A binder for this site on the STAS/SEC14 domain-containing protein from Sorangium has two kinds of chemistry to satisfy. A largely hydrophobic helix displays aliphatic and aromatic side chains, while a nearby glycine-rich loop offers mostly backbone, with charged groups close by.

The target sequence is: MTKPSMLFDTTEHVLIAVHGREPPSDEEWESYMQAAGSLPPTCTKTLVVTAGGGPNAKQRASINDYVSKTALTVAICTDALLVRQIGTALSWFNPRVKAFRGSDVVAALRYLEITGPEAAEVQHKVTKMRLEIEGRPSRAPR

The starting design, a helical minibinder of 64 residues, is: MISYSELMRELLGLLREIERTHPDQNVRDIARELVEKIMKIKDPEEQYRRMYNMRQIFKDILNQ

Here is the predicted structure of the unmutated complex.
């Protein structure tokens, strides 16, 4: 069974996108864009967590119509140095885009003004989706 | 402090070199998109500030 390149989920106020190392398939991206277009107006935040992948040029072109309507504030968390550098550069042109280290999901959620039980829910969903995309990382036994 | 003309020339040169030579197609495409966005900024002080902040980022990318 092929691992997905991208997964997404939502909470009350947050659209969550998790990427692996590759761009999403066109089917994954279309499904994500449909979900983004269907969000209630209170869902104004986007958290992106990526191992290095993200939308390609064609996929980015398709998002322009949605960014003005559905996600006003975006945080990007990644340990991929190149992606964090690019995200920081892009934040100079996109309103309310900010890049964080991959370990800084809590700081990213604070930036998005998401706290309390919803922050915990987002963290749980991020962890679950990262595991499905990247597989289980090596861990020392307890 | 680098002048506006010198900063513009340097940053656009870095971005076009990345667009021409970077091994990752997505990075090449993003460099081209950034050149287009920079050229659309109308306020020269805002344009200078954004270019200044980005210059070191793209120098680092080329040296990786």
């Amino acid at each position: 069974m092929t691992k997905p390149s991208m997964l997404f989920d939502t909470t009350e106020h947050v659209l969550i996108a998790v990427h692996g190392r590759e761009p999403p398939s066109d089917e994954e991206w279309e499904s994500y864009m449909q979900a983004a277009g269907s969000l209630p107006p209170t869902c104004t935040k986007t958290l992106v967590v990526t191992a290095g992948g993200g939308p390609n040029a064609k996929q980015r072109a398709s998002i322009n119509d949605y960014v003005s309507k559905t996600a006003l504030t975006v945080a990007i968390c990644t340990d991929a140095l190149l992606v964090r550098q690019i995200g920081t550069a892009l934040s100079w042109f996109n309103p309310r885009v900010k890049a964080f280290r991959g370990s800084d999901v809590v700081a990213a959620l604070r930036y998005l003004e998401i706290t309390g039980p919803e922050a915990a829910e987002v963290q749980h969903k991020v962890t679950k989706m990262r595991l499905e995309i990247e597989g289980r990382p090596s861990r020392a036994p307890r | 402090m680098i002048s506006y003309s010198e900063l513009m020339r340097e940053l656009l040169g870095l971005l076009r070199e990345i667009e021409r030579t970077h091994p990752d197609q997505n990075v090449r495409d993003i460099a081209r998109e950034l050149v287009e966005k920079i050229m659309k900024i109308k306020d020269p002080e805002e344009q200078y500030r954004r270019m200044y902040n980005m210059r070191q980022i793209f120098k680092d990318i080329l040296n990786q």

All the structures and binding outcomes described here are computed predictions rather than experimental measurements.

At the start, the binder's second helix runs from Asn26, by the target's glycine-rich loop, to Leu34, Lys37 and Ile38, around target Phe93. Its third helix lies along the target's hydrophobic helix, from Leu82 to Phe93.

The first mutant has aspartate in place of Glu33 and glutamate in place of Arg49. It is disfavored by the calculation. Glu33, in the second helix, forms a salt bridge with target Arg60, while Arg49, in the third, has no consistent target partner. The shorter aspartate may reach the arginine less well, but the mutant cannot be placed reliably, and neither substitution can be blamed alone.

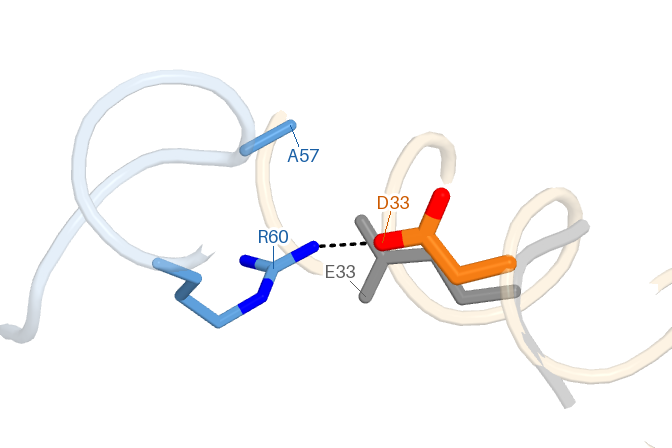
Aspartate in place of Glu33 near target Ala57 and Arg60, with the old side chain gray, the new one orange and target residues blue. Here and below, any dashes link polar atoms that lie close in one sampled model; the discussion ignores those that don't recur across predictions.

Phenylalanine in place of Arg50, with threonine in place of Asp60, both in the binder's third helix, gives a poorer predicted binder. Arg50 hydrogen-bonds to the backbone of target Trp92 and rests against Trp92 and Phe93, whereas Asp60 only grazes target Gln85. Phenylalanine cannot make that hydrogen bond, but with two changes and no dependable model of the complex, the cause stays open.

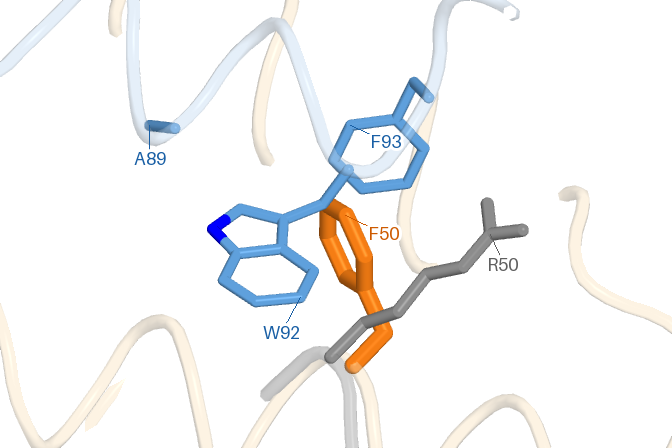
Phenylalanine in place of Arg50, overlaid on the earlier pose beside target Trp92 and Phe93.

With leucine in place of Ile57, the design is predicted to bind more weakly. This third-helix isoleucine lies against target Gln85 and Thr88. Leucine has the same volume but branches differently, so shape may matter in this setting, although its own contacts are uncertain.

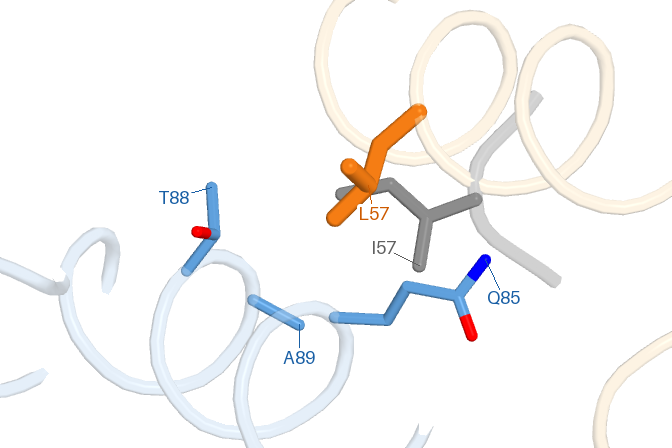
Leucine in place of Ile57, overlaid on the earlier pose beside target Gln85, Thr88 and Ala89.

Asparagine in place of Ile57 also lowers predicted affinity. No trustworthy arrangement of the complex emerges. A polar amide is plausibly a poor replacement for hydrocarbon against target Gln85 and Thr88, since burying it is costly unless it finds hydrogen-bond partners.

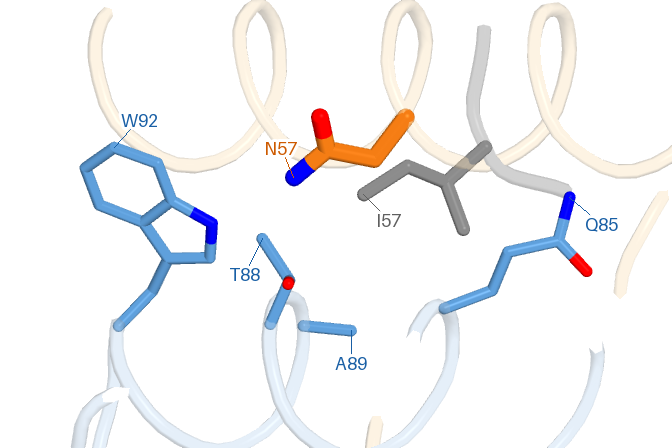
Asparagine in place of Ile57, overlaid on the earlier pose beside target Gln85, Thr88 and Trp92.

A mutant with valine in place of Asn26 is less likely to bind, by the model. The asparagine hydrogen-bonds to target Arg60 and the backbone of Pro55. Valine's side chain can do neither, which may be why the binder finds no well-defined position.

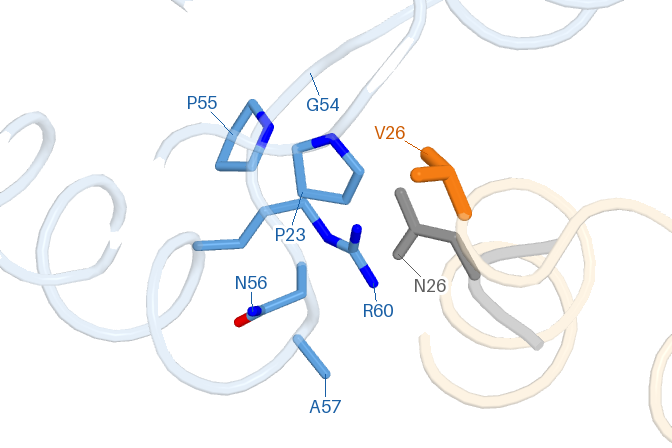
Valine in place of Asn26, near target Pro55 and Arg60.

Leucine in place of Ile41, together with leucine in place of Ile57, is favored by the calculation, and this becomes the best design so far. Binder residue 41, in the loop after the second helix, keeps its contact with target Phe93. Leu57 retains target Gln85 but loses Thr88, and binder Met54 trades target Phe93 for Trp92. Since Leu57 alone is disfavored, Leu41 makes the difference here, though whether it would help without Leu57 is untested.

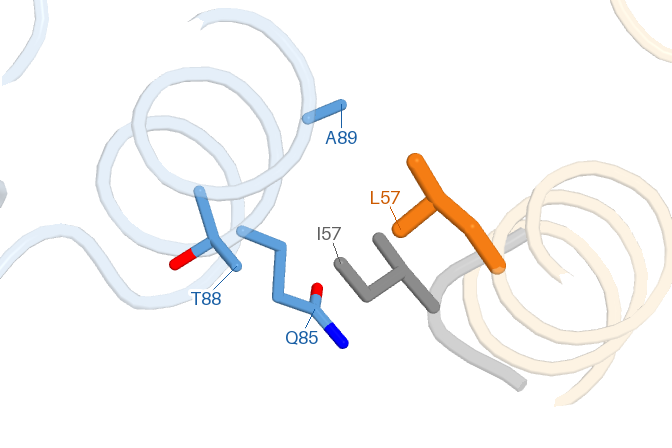
Leucine in place of Ile57, beside target Gln85, Thr88 and Ala89.

On that background, leucine in place of Asp29 decreases predicted affinity. The aspartate, in the second helix, sits against target Ala57. An alanine might seem to invite a hydrophobic partner, but the mutant has no reliable placement, and the contacts do not explain the result.

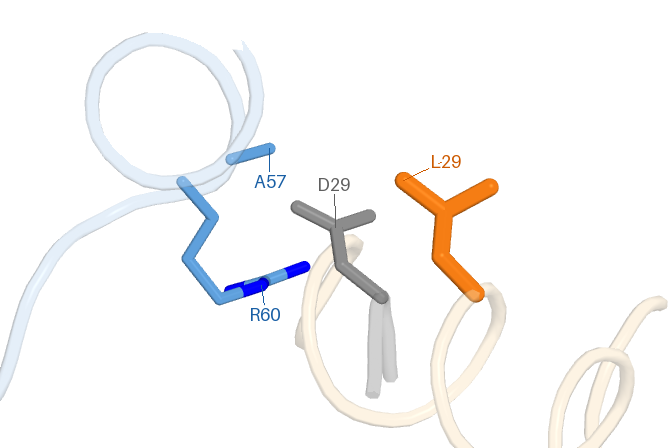
Leucine in place of Asp29, near target Ala57 and Arg60.

With leucine in place of Ile30, the design is predicted to bind far more tightly. This second-helix residue keeps target Arg60 and Ile86 and now reaches Val83 too. The binder shifts: its Asn26 gives up the backbone of target Pro55 for hydrogen bonds to the backbones of Gly52 and Gly53, and its Ile38 leaves target Phe93. Moving the branch one carbon outward apparently lets the helix seat better against both loop and hydrophobic surface. Leu30 is carried forward.

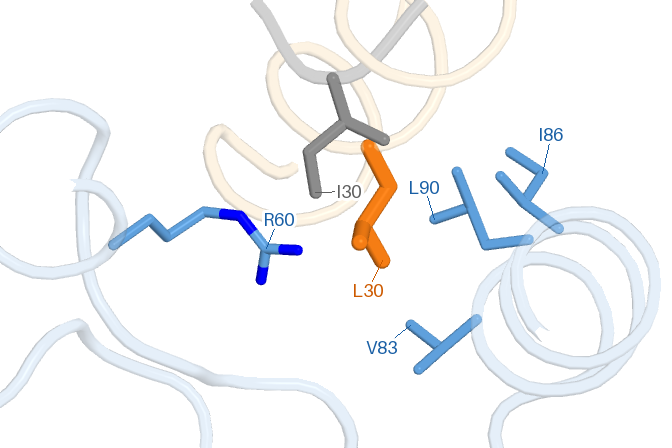
Leucine in place of Ile30, among target Arg60, Val83, Ile86 and Leu90.

Arginine in place of Phe58 makes a much poorer predicted binder. From the third helix, the ring covers target Gln85 and Ile86, whereas arginine makes no lasting contact. Binder Met54 also loses target Ala89 and Phe93, and binder Asp29 loses a hydrogen bond to the backbone of target Ala57. A charge seems ill suited to this nonpolar patch.

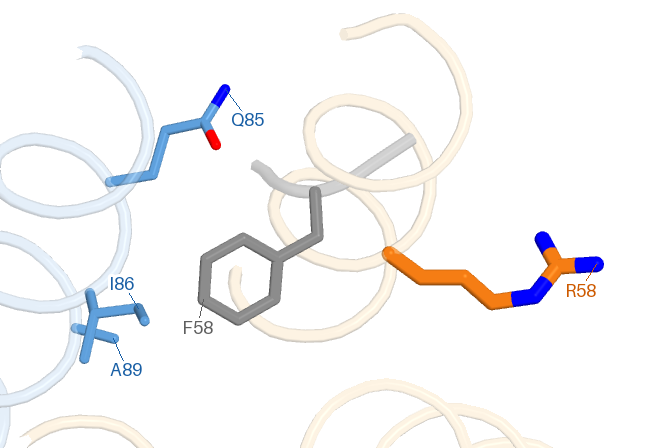
Arginine in place of Phe58, near target Gln85, Ile86 and Ala89.

Threonine in place of Asn26 is disfavored by the calculation. Threonine still touches target Gly53 and hydrogen-bonds to the backbone of Gly54, but the bonds to Gly52 and Gly53 are gone. Glycines leave their backbone accessible, and the longer amide, with separate donor and acceptor atoms, probably spans it better than a hydroxyl.

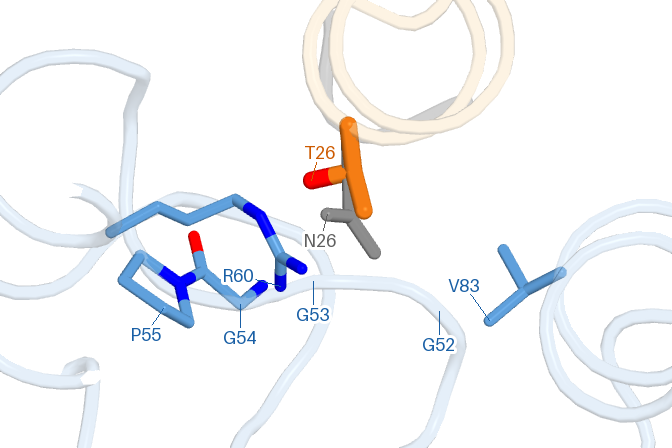
Threonine in place of Asn26, beside target Gly52, Gly53 and Gly54.

With alanine in place of Asn26, predicted affinity falls sharply. A methyl group cannot hydrogen-bond to the target's glycines, and the binder's position becomes uncertain. Set beside the milder loss with threonine, this suggests that polar contact with the loop helps anchor the helix.

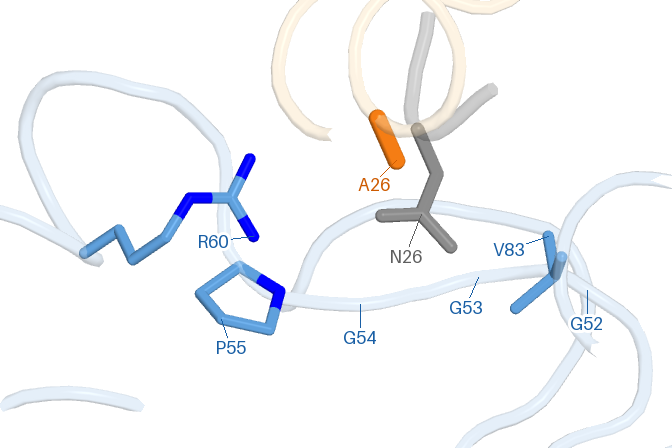
Alanine in place of Asn26, beside target Gly52, Gly53 and Gly54.

Asparagine in place of Asp29, combined with histidine in place of Leu57, is predicted to weaken binding. Asn29 touches target Ala57 without the aspartate's hydrogen bond to its backbone. His57 hydrogen-bonds to target Gln85 and keeps Thr88 and Trp92, but both it and binder Met54 lose target Ala89. Binder Leu34 and Phe58 pick up target Phe93 and Ala89, respectively. The new contacts apparently do not repay the losses, and the two substitutions cannot be judged separately.

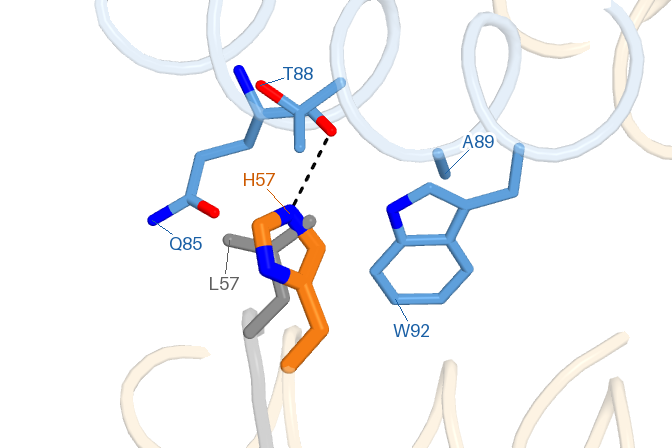
Histidine in place of Leu57, among target Gln85, Thr88, Ala89 and Trp92.

With aspartate in place of Asn26, the design is far less likely to bind, by the model, and no convincing complex results. Aspartate has nearly the same shape but carries a charge and lacks the amide's hydrogen-bond donor. The backbone carbonyls around target Gly52 and Gly53 would be expected to welcome a donor and repel a carboxylate.

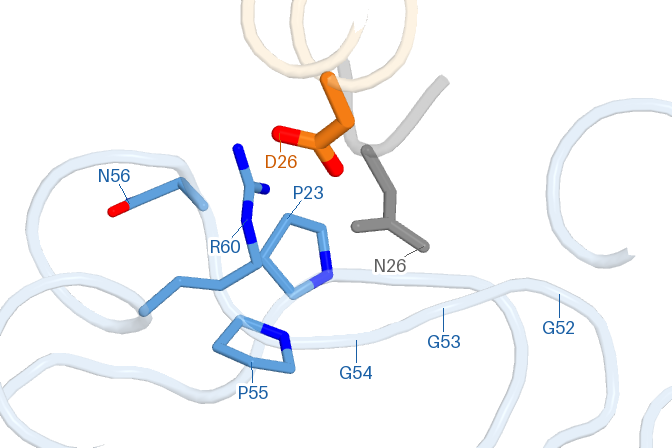
Aspartate in place of Asn26, near target Gly52, Gly53, Pro55 and Arg60.

A mutant with phenylalanine in place of Leu30 and leucine in place of Ala31 is a poorer predicted binder. Phe30 keeps target Arg60 and Ile86 but exchanges Val83 for Leu90, and Leu31 presses on Ile86, which alanine only brushes. The binder moves, its Asn26 returning from target Gly52 and Gly53 to Pro55 and its Ile38 to target Phe93. The combined bulk seems to undo the seating gained with Leu30.

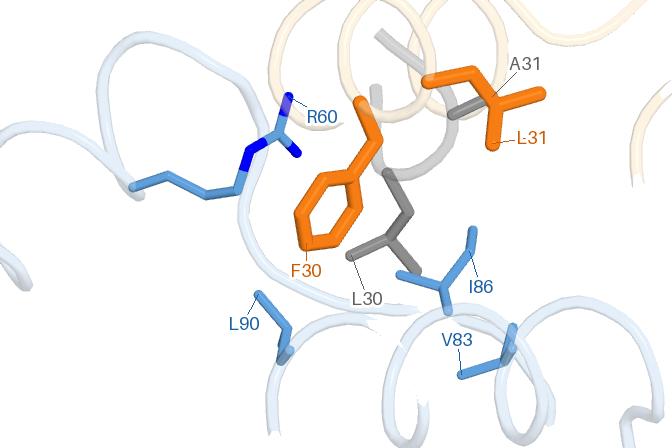
Phenylalanine in place of Leu30 and leucine in place of Ala31, near target Val83, Ile86 and Leu90.

Glutamine in place of Ile18, in the binder's first helix, is strongly disfavored by the calculation. Glutamine makes fuller contact with target Leu82 than isoleucine does, and binder Ile61 gains target Gln85, yet binder Asn26 loses its hold on target Gly53 and Gly54. Ile18 may support the binder's own core, and through it the placement of Asn26.

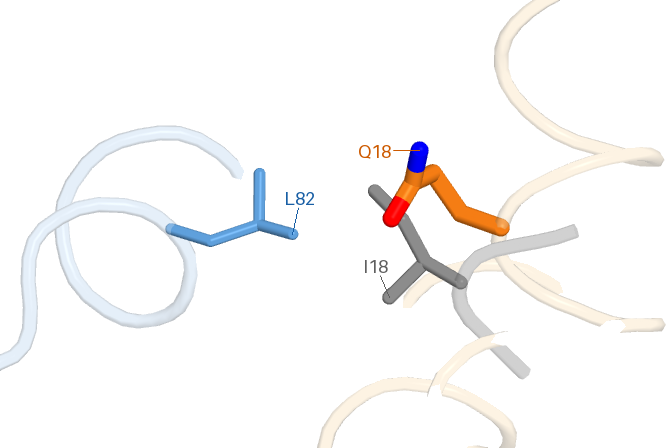
Glutamine in place of Ile18, beside target Leu82.

Methionine in place of Arg50 increases predicted affinity and joins the best design so far. At this stage the arginine hydrogen-bonds to the backbone of target Trp92 and leans on Phe93. Methionine forgoes the bond and lies against both aromatic residues, which probably suit its flexible thioether. That hydrogen bond is therefore dispensable here, and its loss is a doubtful explanation for the earlier Phe50 mutant.

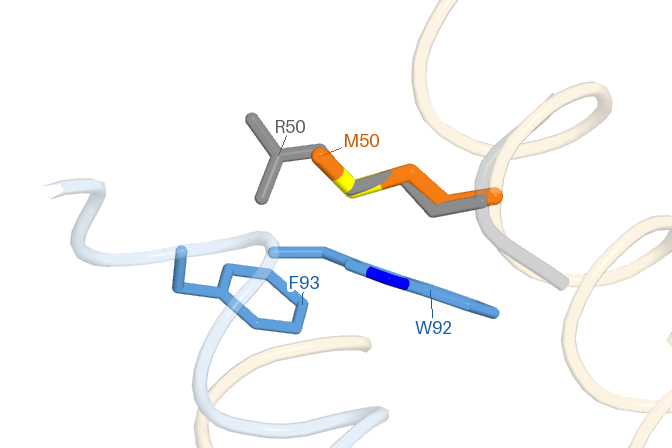
Methionine in place of Arg50, beside target Trp92 and Phe93.

With tyrosine in place of Lys37, the design is predicted to bind much more weakly. Tyrosine keeps the lysine's contact with target Phe93 and adds Leu90. At the other end of the second helix, however, Gln25 loses target Pro23 and its hydrogen bond to the Pro55 backbone, and Asn26 loses its bond to target Gly52. The ring may lever the helix away from the loop.

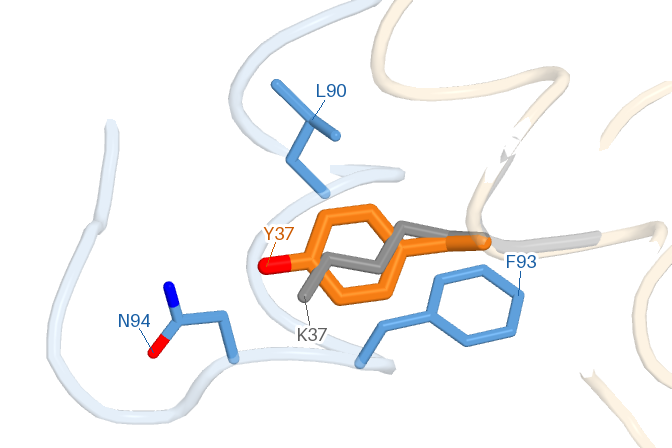
Tyrosine in place of Lys37 near target Leu90, Phe93 and Asn94, with the old binder overlaid on the new pose.

The best design overall has leucine in place of Ile30, Ile41 and Ile57, and methionine in place of Arg50. It is predicted to bind far more tightly than the start, with a confidently modelled interface.

Its sequence is: MISYSELMRELLGLLREIERTHPDQNVRDLARELVEKIMKLKDPEEQYRMMYNMRQLFKDILNQ

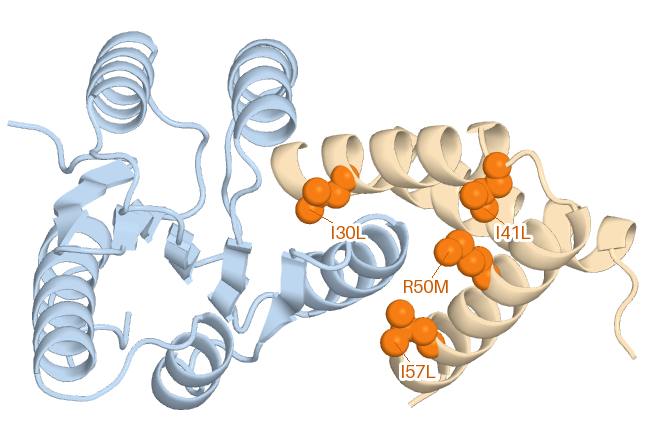
The final complex, with the target pale blue, the binder pale orange and the side chains that differ from the start as orange spheres.

Against this target, the predictions favor a precise polar anchor beside well-fitted hydrophobic packing. The anchor is a neutral amide at binder position 26, bonded to the backbone of target Gly52 and Gly53; valine, threonine, alanine and aspartate all fare worse there. Around it in the final model, binder Gln25 bonds to the backbone of target Pro55, and binder Asp24 and Glu33 form salt bridges with target Arg21 and Arg60, respectively.

Along the hydrophobic helix, the predictions favor leucine at binder position 30 against target Val83 and Ile86, phenylalanine at 58 against Gln85 and Ile86, and methionine at 50 against Trp92 and Phe93. The binder's leucines at 41 and 57 are favored as a pair, with its Leu34 and Met54 filling out the surface. The calculations argue against a positive charge at 58, a polar residue at 18, leucine at 29, and added bulk at 37 or at 30 and 31 together. Above all, they disfavor local contacts gained at the expense of the hydrogen bonds to the glycine-rich loop.